An aspartate sits among leucines and a phenylalanine in the substrate pocket of dihydrofolate reductase from a Planctomycetota bacterium, the target of this 80-residue minibinder. All structures and binding effects described here were computed, and none was measured.

Target sequence: MSFAIVVAVDNENGIGKNGALPWRLSADLKYFAQLTKQTNGLPPTVIMGRKTYASIPEKFRPLPERRNVVISRQADLAYAGAEIAHSLQEALDLVAADAAPIYVIGGGQIYAEALKHPHCGNLFITHVDRNADCDVFFPNYSRFKLVSEQDSLTEGDISFKFCKWRA

Starting binder: QEPLTPEQKEEFQWLGVYFFLQQARGSRIGDYDDEEGNSVLVELLKKFMKKMDKATTLEEARRLFDEYMREAVEYARSRQ

The predicted pose of the binder on its target:
Amino acid sequence: MSFAIVVAVDNENGIGKNGALPWRLSADLKYFAQLTKQTNGLPPTVIMGRKTYASIPEKFRPLPERRNVVISRQADLAYAGAEIAHSLQEALDLVAADAAPIYVIGGGQIYAEALKHPHCGNLFITHVDRNADCDVFFPNYSRFKLVSEQDSLTEGDISFKFCKWRA
Amino acid sequence: QEPLTPEQKEEFQWLGVYFFLQQARGSRIGDYDDEEGNSVLVELLKKFMKKMDKATTLEEARRLFDEYMREAVEYARSRQ
Repeated sequence: MSFAIVVAVDNENGIGKNGALPWRLSADLKYFAQLTKQTNGLPPTVIMGRKTYASIPEKFRPLPERRNVVISRQADLAYAGAEIAHSLQEALDLVAADAAPIYVIGGGQIYAEALKHPHCGNLFITHVDRNADCDVFFPNYSRFKLVSEQDSLTEGDISFKFCKWRA
Repeated sequence: QEPLTPEQKEEFQWLGVYFFLQQARGSRIGDYDDEEGNSVLVELLKKFMKKMDKATTLEEARRLFDEYMREAVEYARSRQ
């Protein structure tokens, strides 16, 4: 099976600043929602770390129309409507029998682990044409090749592109 | 002022969640469980959700969402 990573990066592969994001692109929010619901007839899986999941207000968890898998090392953790795995490999094993698309949606340590995984086949990267002075970075992905890019878009003073990279 | 439909209100609330999720993904994560949640972002989202619940026009909903995004980005860009 193959999985994909979904992330937005600035010109220096920055993904965050001060525990947050130093840009806003409403088009990227809509793109994320559409991409991670894109199905081959089965609901896609989204895999995320516990801190990422727990930051979503409870009323809006789990993300609808998607199988939510949460990675945590805590024993006996439970979230209604989500499945718990204790590593990226365990999360992948949990969903291996489904033919549904699989998306890893962060954060930074999970991205680093996922990029090294032999089954990481695609990266869906929003390239934000900005130097945002980030303090958290997406790891080196030089083993992937750009295979698709959409036309550049502009929102306010920010230019960006939706790109697909393949191993 | 165009009235805000329940469907439009829910759409703004989900955009708020997706923006919050995008913000939270930008956080530093060490071990899967080790990173502290960002209480400022949680409070900004709660503030937005409370105001959006009471919104009655489409223009008001757009303004509230834009205000929420601006406040969160200003926080990210500020020196801590």

In the starting model, the binder's first helix lay along the pocket, the following loop reached target R50 and E113, and the third helix covered target P22 to R24. Each variant was built on the best design so far, called the reference, and compared with it. Mutations always refer to the binder.

Introducing L15P+L45W+Y75S into the binder sharply lowered its predicted affinity. W45 lay against target P57 as the leucine had, but P15 lost the contact with target K30 and S75 barely reached target A20. Proline may also have distorted the first helix. The starting design remained the reference.

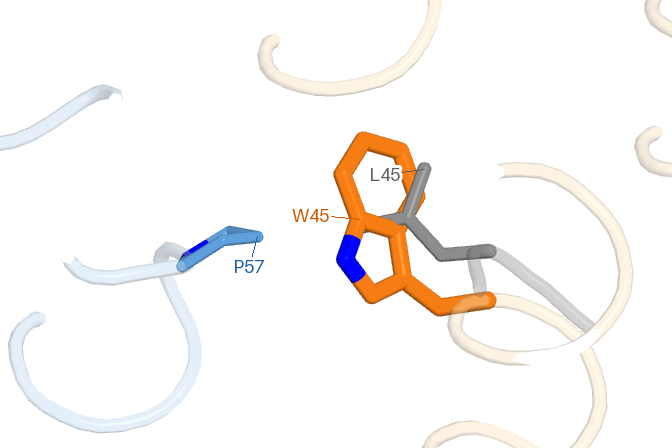
L45W beside target P57, with the old side chain in gray, the new one in orange and target residues in blue. Each close-up shows one of several predicted models, with close polar atoms joined by dashes; only those that persist from model to model count as bonds in the text.

In the Y18N+Q22I+I29P+D34N variant, predicted recognition of the target was better. Q22 had hydrogen-bonded to target D28, the pocket aspartate, whereas I22 rested on target L29 and F32, greasy neighbors that plausibly suit isoleucine. N18 gave up the tyrosine's packing and its hydrogen bond to target R66, a loss that does not explain the gain. P29 and N34, in the loop, only grazed the target. This variant became the reference.

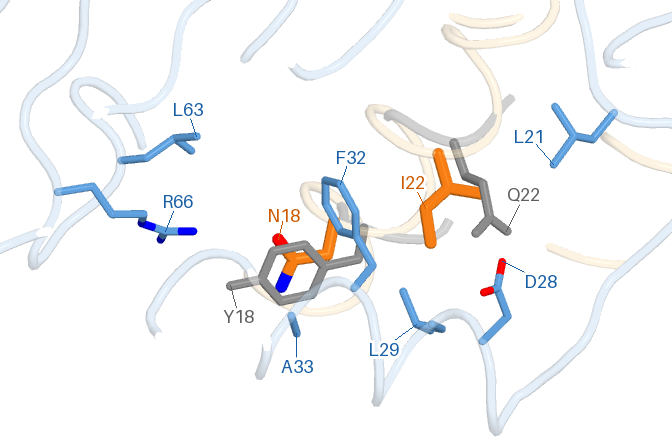
Q22I and Y18N near target D28, L29, F32 and R66.

Modelled binding after W14Y+E36G+M69Q improved. Y14 kept the tryptophan's contacts with target F60 and P64, and Q69 lay on target R24 as the methionine had. G36 came within reach of target K51 and T52, while binder E35 gained a hydrogen bond to the backbone of target Q109. Glycine's flexibility may have helped the loop settle. All three mutations were carried forward.

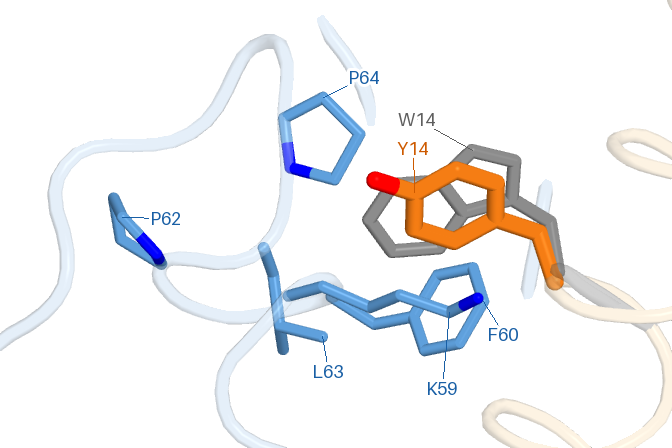
W14Y beside target F60 and P64.

Introducing G26V+R28N lowered the predicted affinity, and the reference stood. V26 added packing against target I15, G16, G19 and A20, while N28, like the arginine, only brushed target V136. Binder F19 lost its contact with target R24, so the added bulk may have shifted the helix.

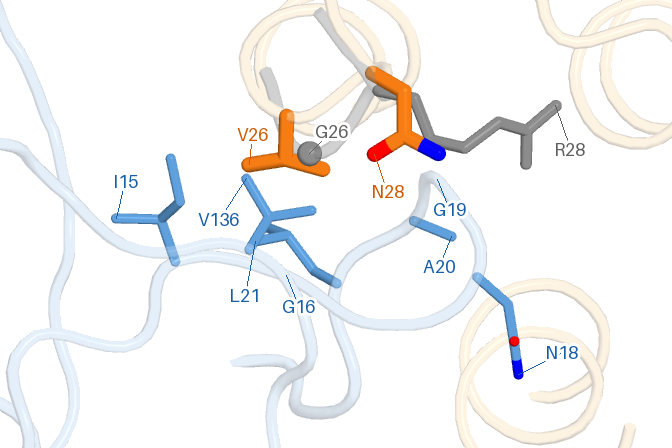
G26V and R28N near target I15, G19, A20 and V136.

In the E35Q+L41I variant, computed recognition was better. Both residues touched the target less: Q35 gave up the hydrogen bond to target Q109, and I41, in the second helix, eased away from target A20. However, binder R25 gained contacts with target G107 and G108, and binder S27 bonded to the G108 backbone. The benefit may therefore have been indirect. This became the new reference.

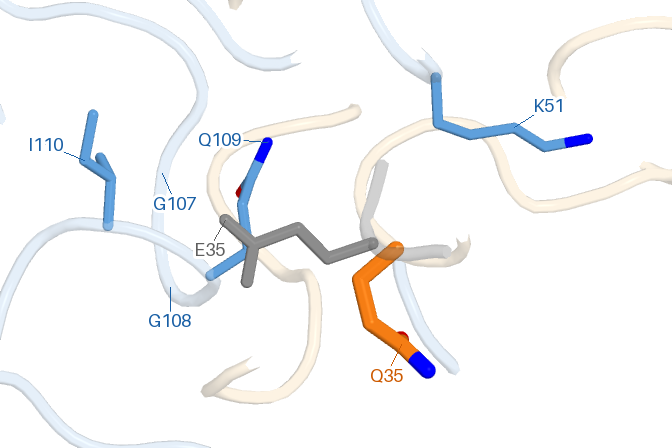
E35Q near target K51, G108 and Q109.

Predicted binding after V17F+F65S deteriorated greatly. F17 touched target I56 and F60 as the valine had, but binder Y14 lost F60, perhaps crowded out by the new ring. In the third helix, S65 abandoned the phenylalanine's contact with target L29. Either change could have been responsible, and neither was kept.

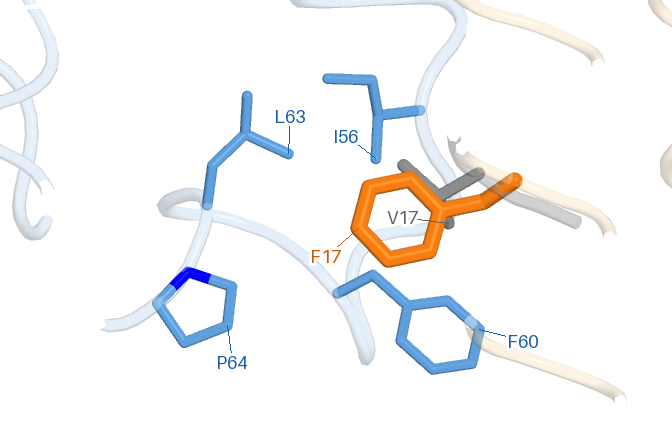
V17F beside target I56 and F60.

Introducing N18D+I22M+S27A reduced the expected affinity, so the reference was unchanged. D18 formed a salt bridge with target R66, and M22 still lay on target L29 and F32. A27, lacking a hydroxyl, lost the serine's hydrogen bonds to target G108 and Q109, which may have outweighed the new charge pair.

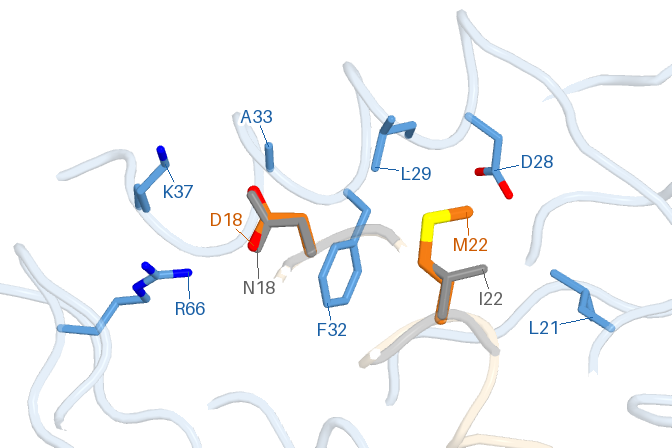
I22M and N18D near target D28, L29, F32 and R66.

In the A24H+G26Y variant, predicted recognition was far poorer. H24 pressed on target T52 and Y26 on target I15 and L21, where the small originals had made only glancing contact. Binder S27 and G36 lost hydrogen bonds to target Q109 and T52, respectively, suggesting that the rings displaced the loop. The variant was dropped.

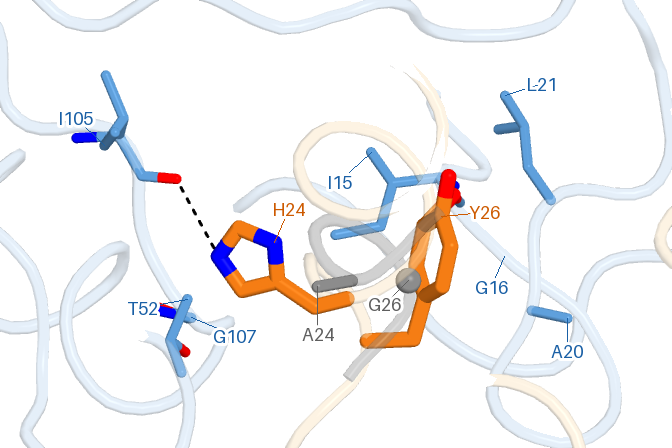
G26Y and A24H near target I15, L21 and T52.

Computed binding after Q23E+G30T+Q35T deteriorated, leaving the reference in place. E23 still touched target L21, but no longer bonded to its backbone; a carboxylate cannot donate a hydrogen bond as an amide can. T30 lost the glycine's backbone bond to target Q109, and T35 remained peripheral.

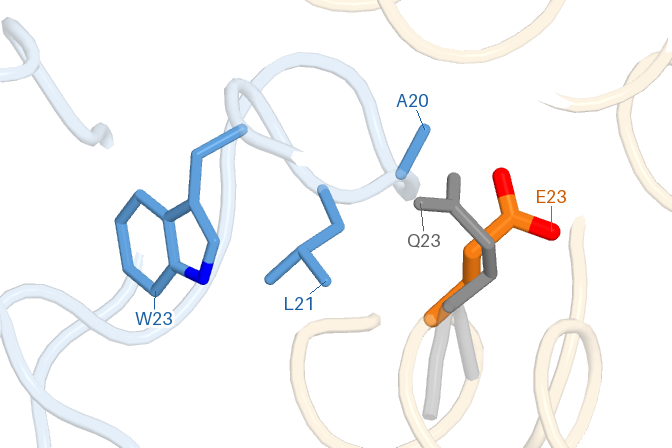
Q23E beside target A20, L21 and W23.

Introducing Y14H+P29H+G30K lowered the modelled affinity. The smaller, more polar H14 kept target P64 but lost F60. H29 barely met the target, and K30, like threonine before it, lost the backbone bond to target Q109, hinting that this part of the loop needs glycine. None was retained.

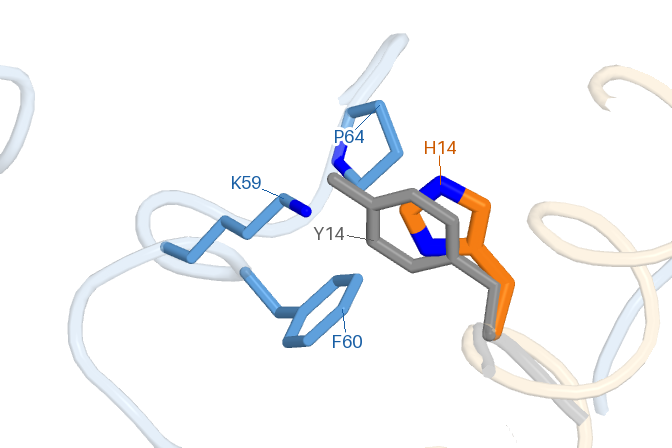
Y14H near target F60 and P64.

In the Q23V+A24Y+R28Y+D66Q variant, expected recognition was much poorer. V23 bonded to target L21 through its own backbone instead, and Y24 pressed on target T52, again putting a ring where space seemed scarce. Y28 lost a backbone bond to target Q109, and neutral Q66 lost the aspartate's salt bridge with target R24. The cost could not be assigned to one mutation, and the reference stayed.

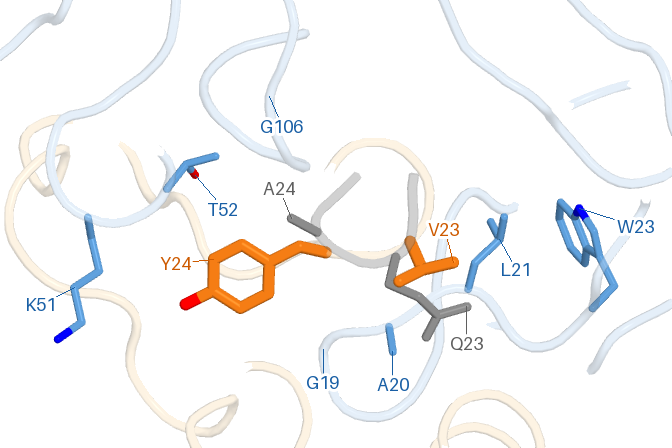
Q23V and A24Y near target L21 and T52.

Predicted binding after R28P+Q35E remained comparable. P28 traded the backbone bond to target Q109 for packing on target V136. The restored E35 bonded to the Q109 backbone again, while binder R25 and S27 lost their bonds to target G108. These exchanges apparently balanced, and the reference was kept.

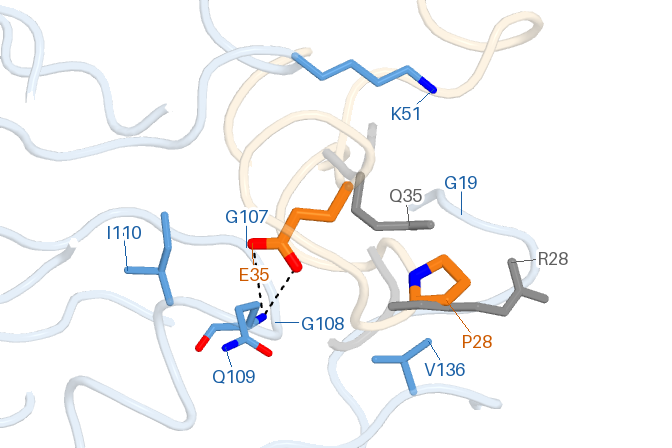
Q35E and R28P near target G108, Q109 and V136.

Introducing V73Y+A76W into the third helix lowered the computed affinity. Y73 kept target P22 and W23 but lost R24. W76 reached target K17 at the expense of A20 and a hydrogen bond to target N18. Large rings probably fitted poorly against this target loop, and both were discarded.

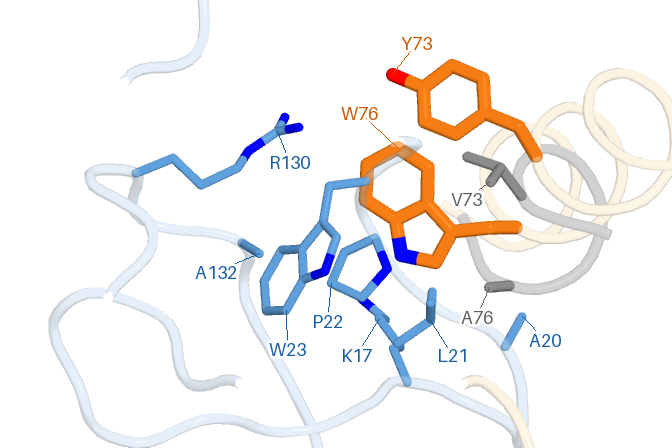
A76W and V73Y near target K17, P22 and W23.

In the S27A+Q69M+R77Q variant, modelled recognition was poorer, so the reference held. M69 still lay on target R24, and Q77 preserved the hydrogen bond to target P22 while removing a positive charge near target R130. A27 again lost the bonds to target G108 and Q109, the most visible cost.

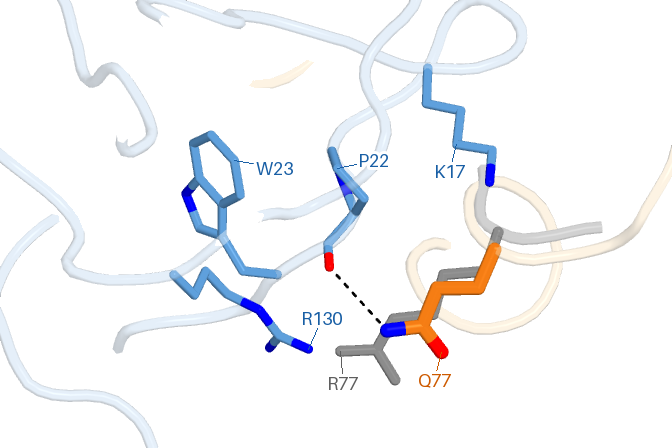
R77Q near target P22 and R130.

Expected binding after F20Y+Y32F+V42T deteriorated. Y20 added a hydrogen bond to the backbone of target T52, and T42 settled on target S55. F32, without the tyrosine's hydroxyl, lost the bond to target E113 and retained only packing on target K51. The hydroxyl may have held the ring in place. The variant was set aside.

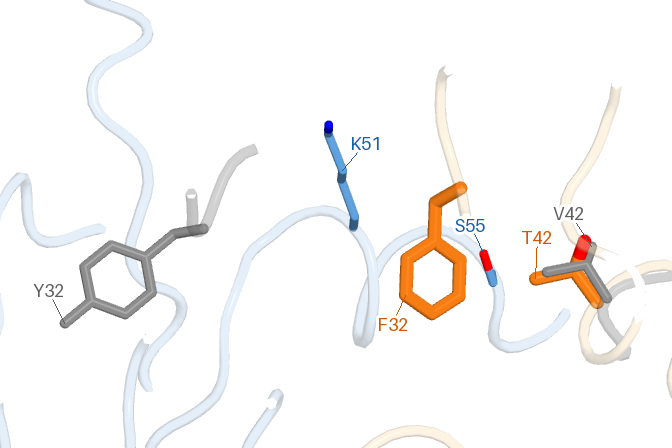
Y32F and V42T near target K51 and S55, with the old binder laid onto the new pose.

Introducing S27G+D31E+R77Q lowered the predicted affinity, and the reference again stood. E31 only skimmed target R73, and Q77 kept its bond to target P22. G27 lost the serine's hydrogen bonds, as alanine had, so any relief of repulsion near target R130 apparently did not compensate.

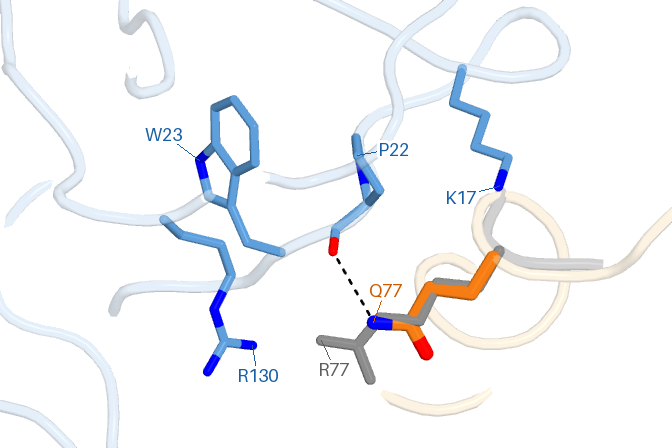
R77Q beside target P22, W23 and R130.

The best design overall was the reference established by E35Q+L41I, carrying W14Y+Y18N+Q22I+I29P+D34N+E35Q+E36G+L41I+M69Q. It was predicted to bind far better than the start, with a confidently modelled interface.

Final binder: QEPLTPEQKEEFQYLGVNFFLIQARGSRPGDYDNQGGNSVIVELLKKFMKKMDKATTLEEARRLFDEYQREAVEYARSRQ

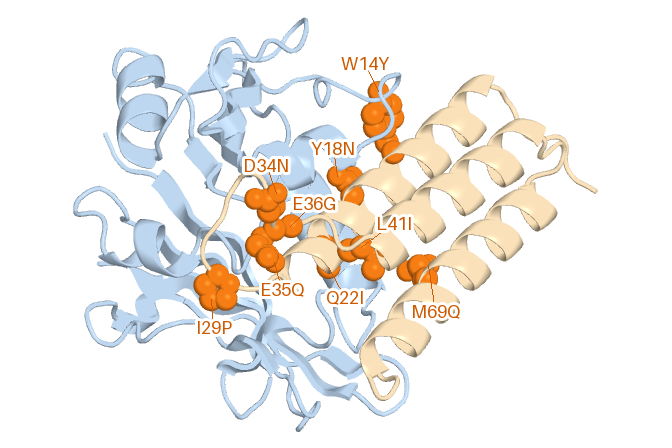
The whole final complex, with the target in pale blue, the binder in pale orange and side chains that differ from the start as orange spheres.

Because mutations always came in groups, the lessons for single positions are inferences. In the first helix, the predictions favored a large aromatic residue at binder position 14 against target F60 and P64, and compact hydrophobic residues at 17 and 22 against target I56, L29 and F32. They also favored an amide at 23 for the backbone of target L21. Binder R25, never mutated, paired with target D28 in the final model.

In the binder's loop, the predictions favored serine at 27 and glycine at 30 for bonding around target G108 and Q109, and tyrosine at 32 for target E113, while the unchanged D33 paired with target R50. In the third helix, they favored keeping F65 on target L29, an acid at 66 for target R24, and small side chains at 73 and 76 over target P22.

The changes to avoid, by these predictions, were bulk at binder positions 24 and 26, proline within the first helix, and loss of the hydroxyls at 27 and 32. Extra packing or a new salt bridge did not ensure better predicted binding when existing contacts gave way.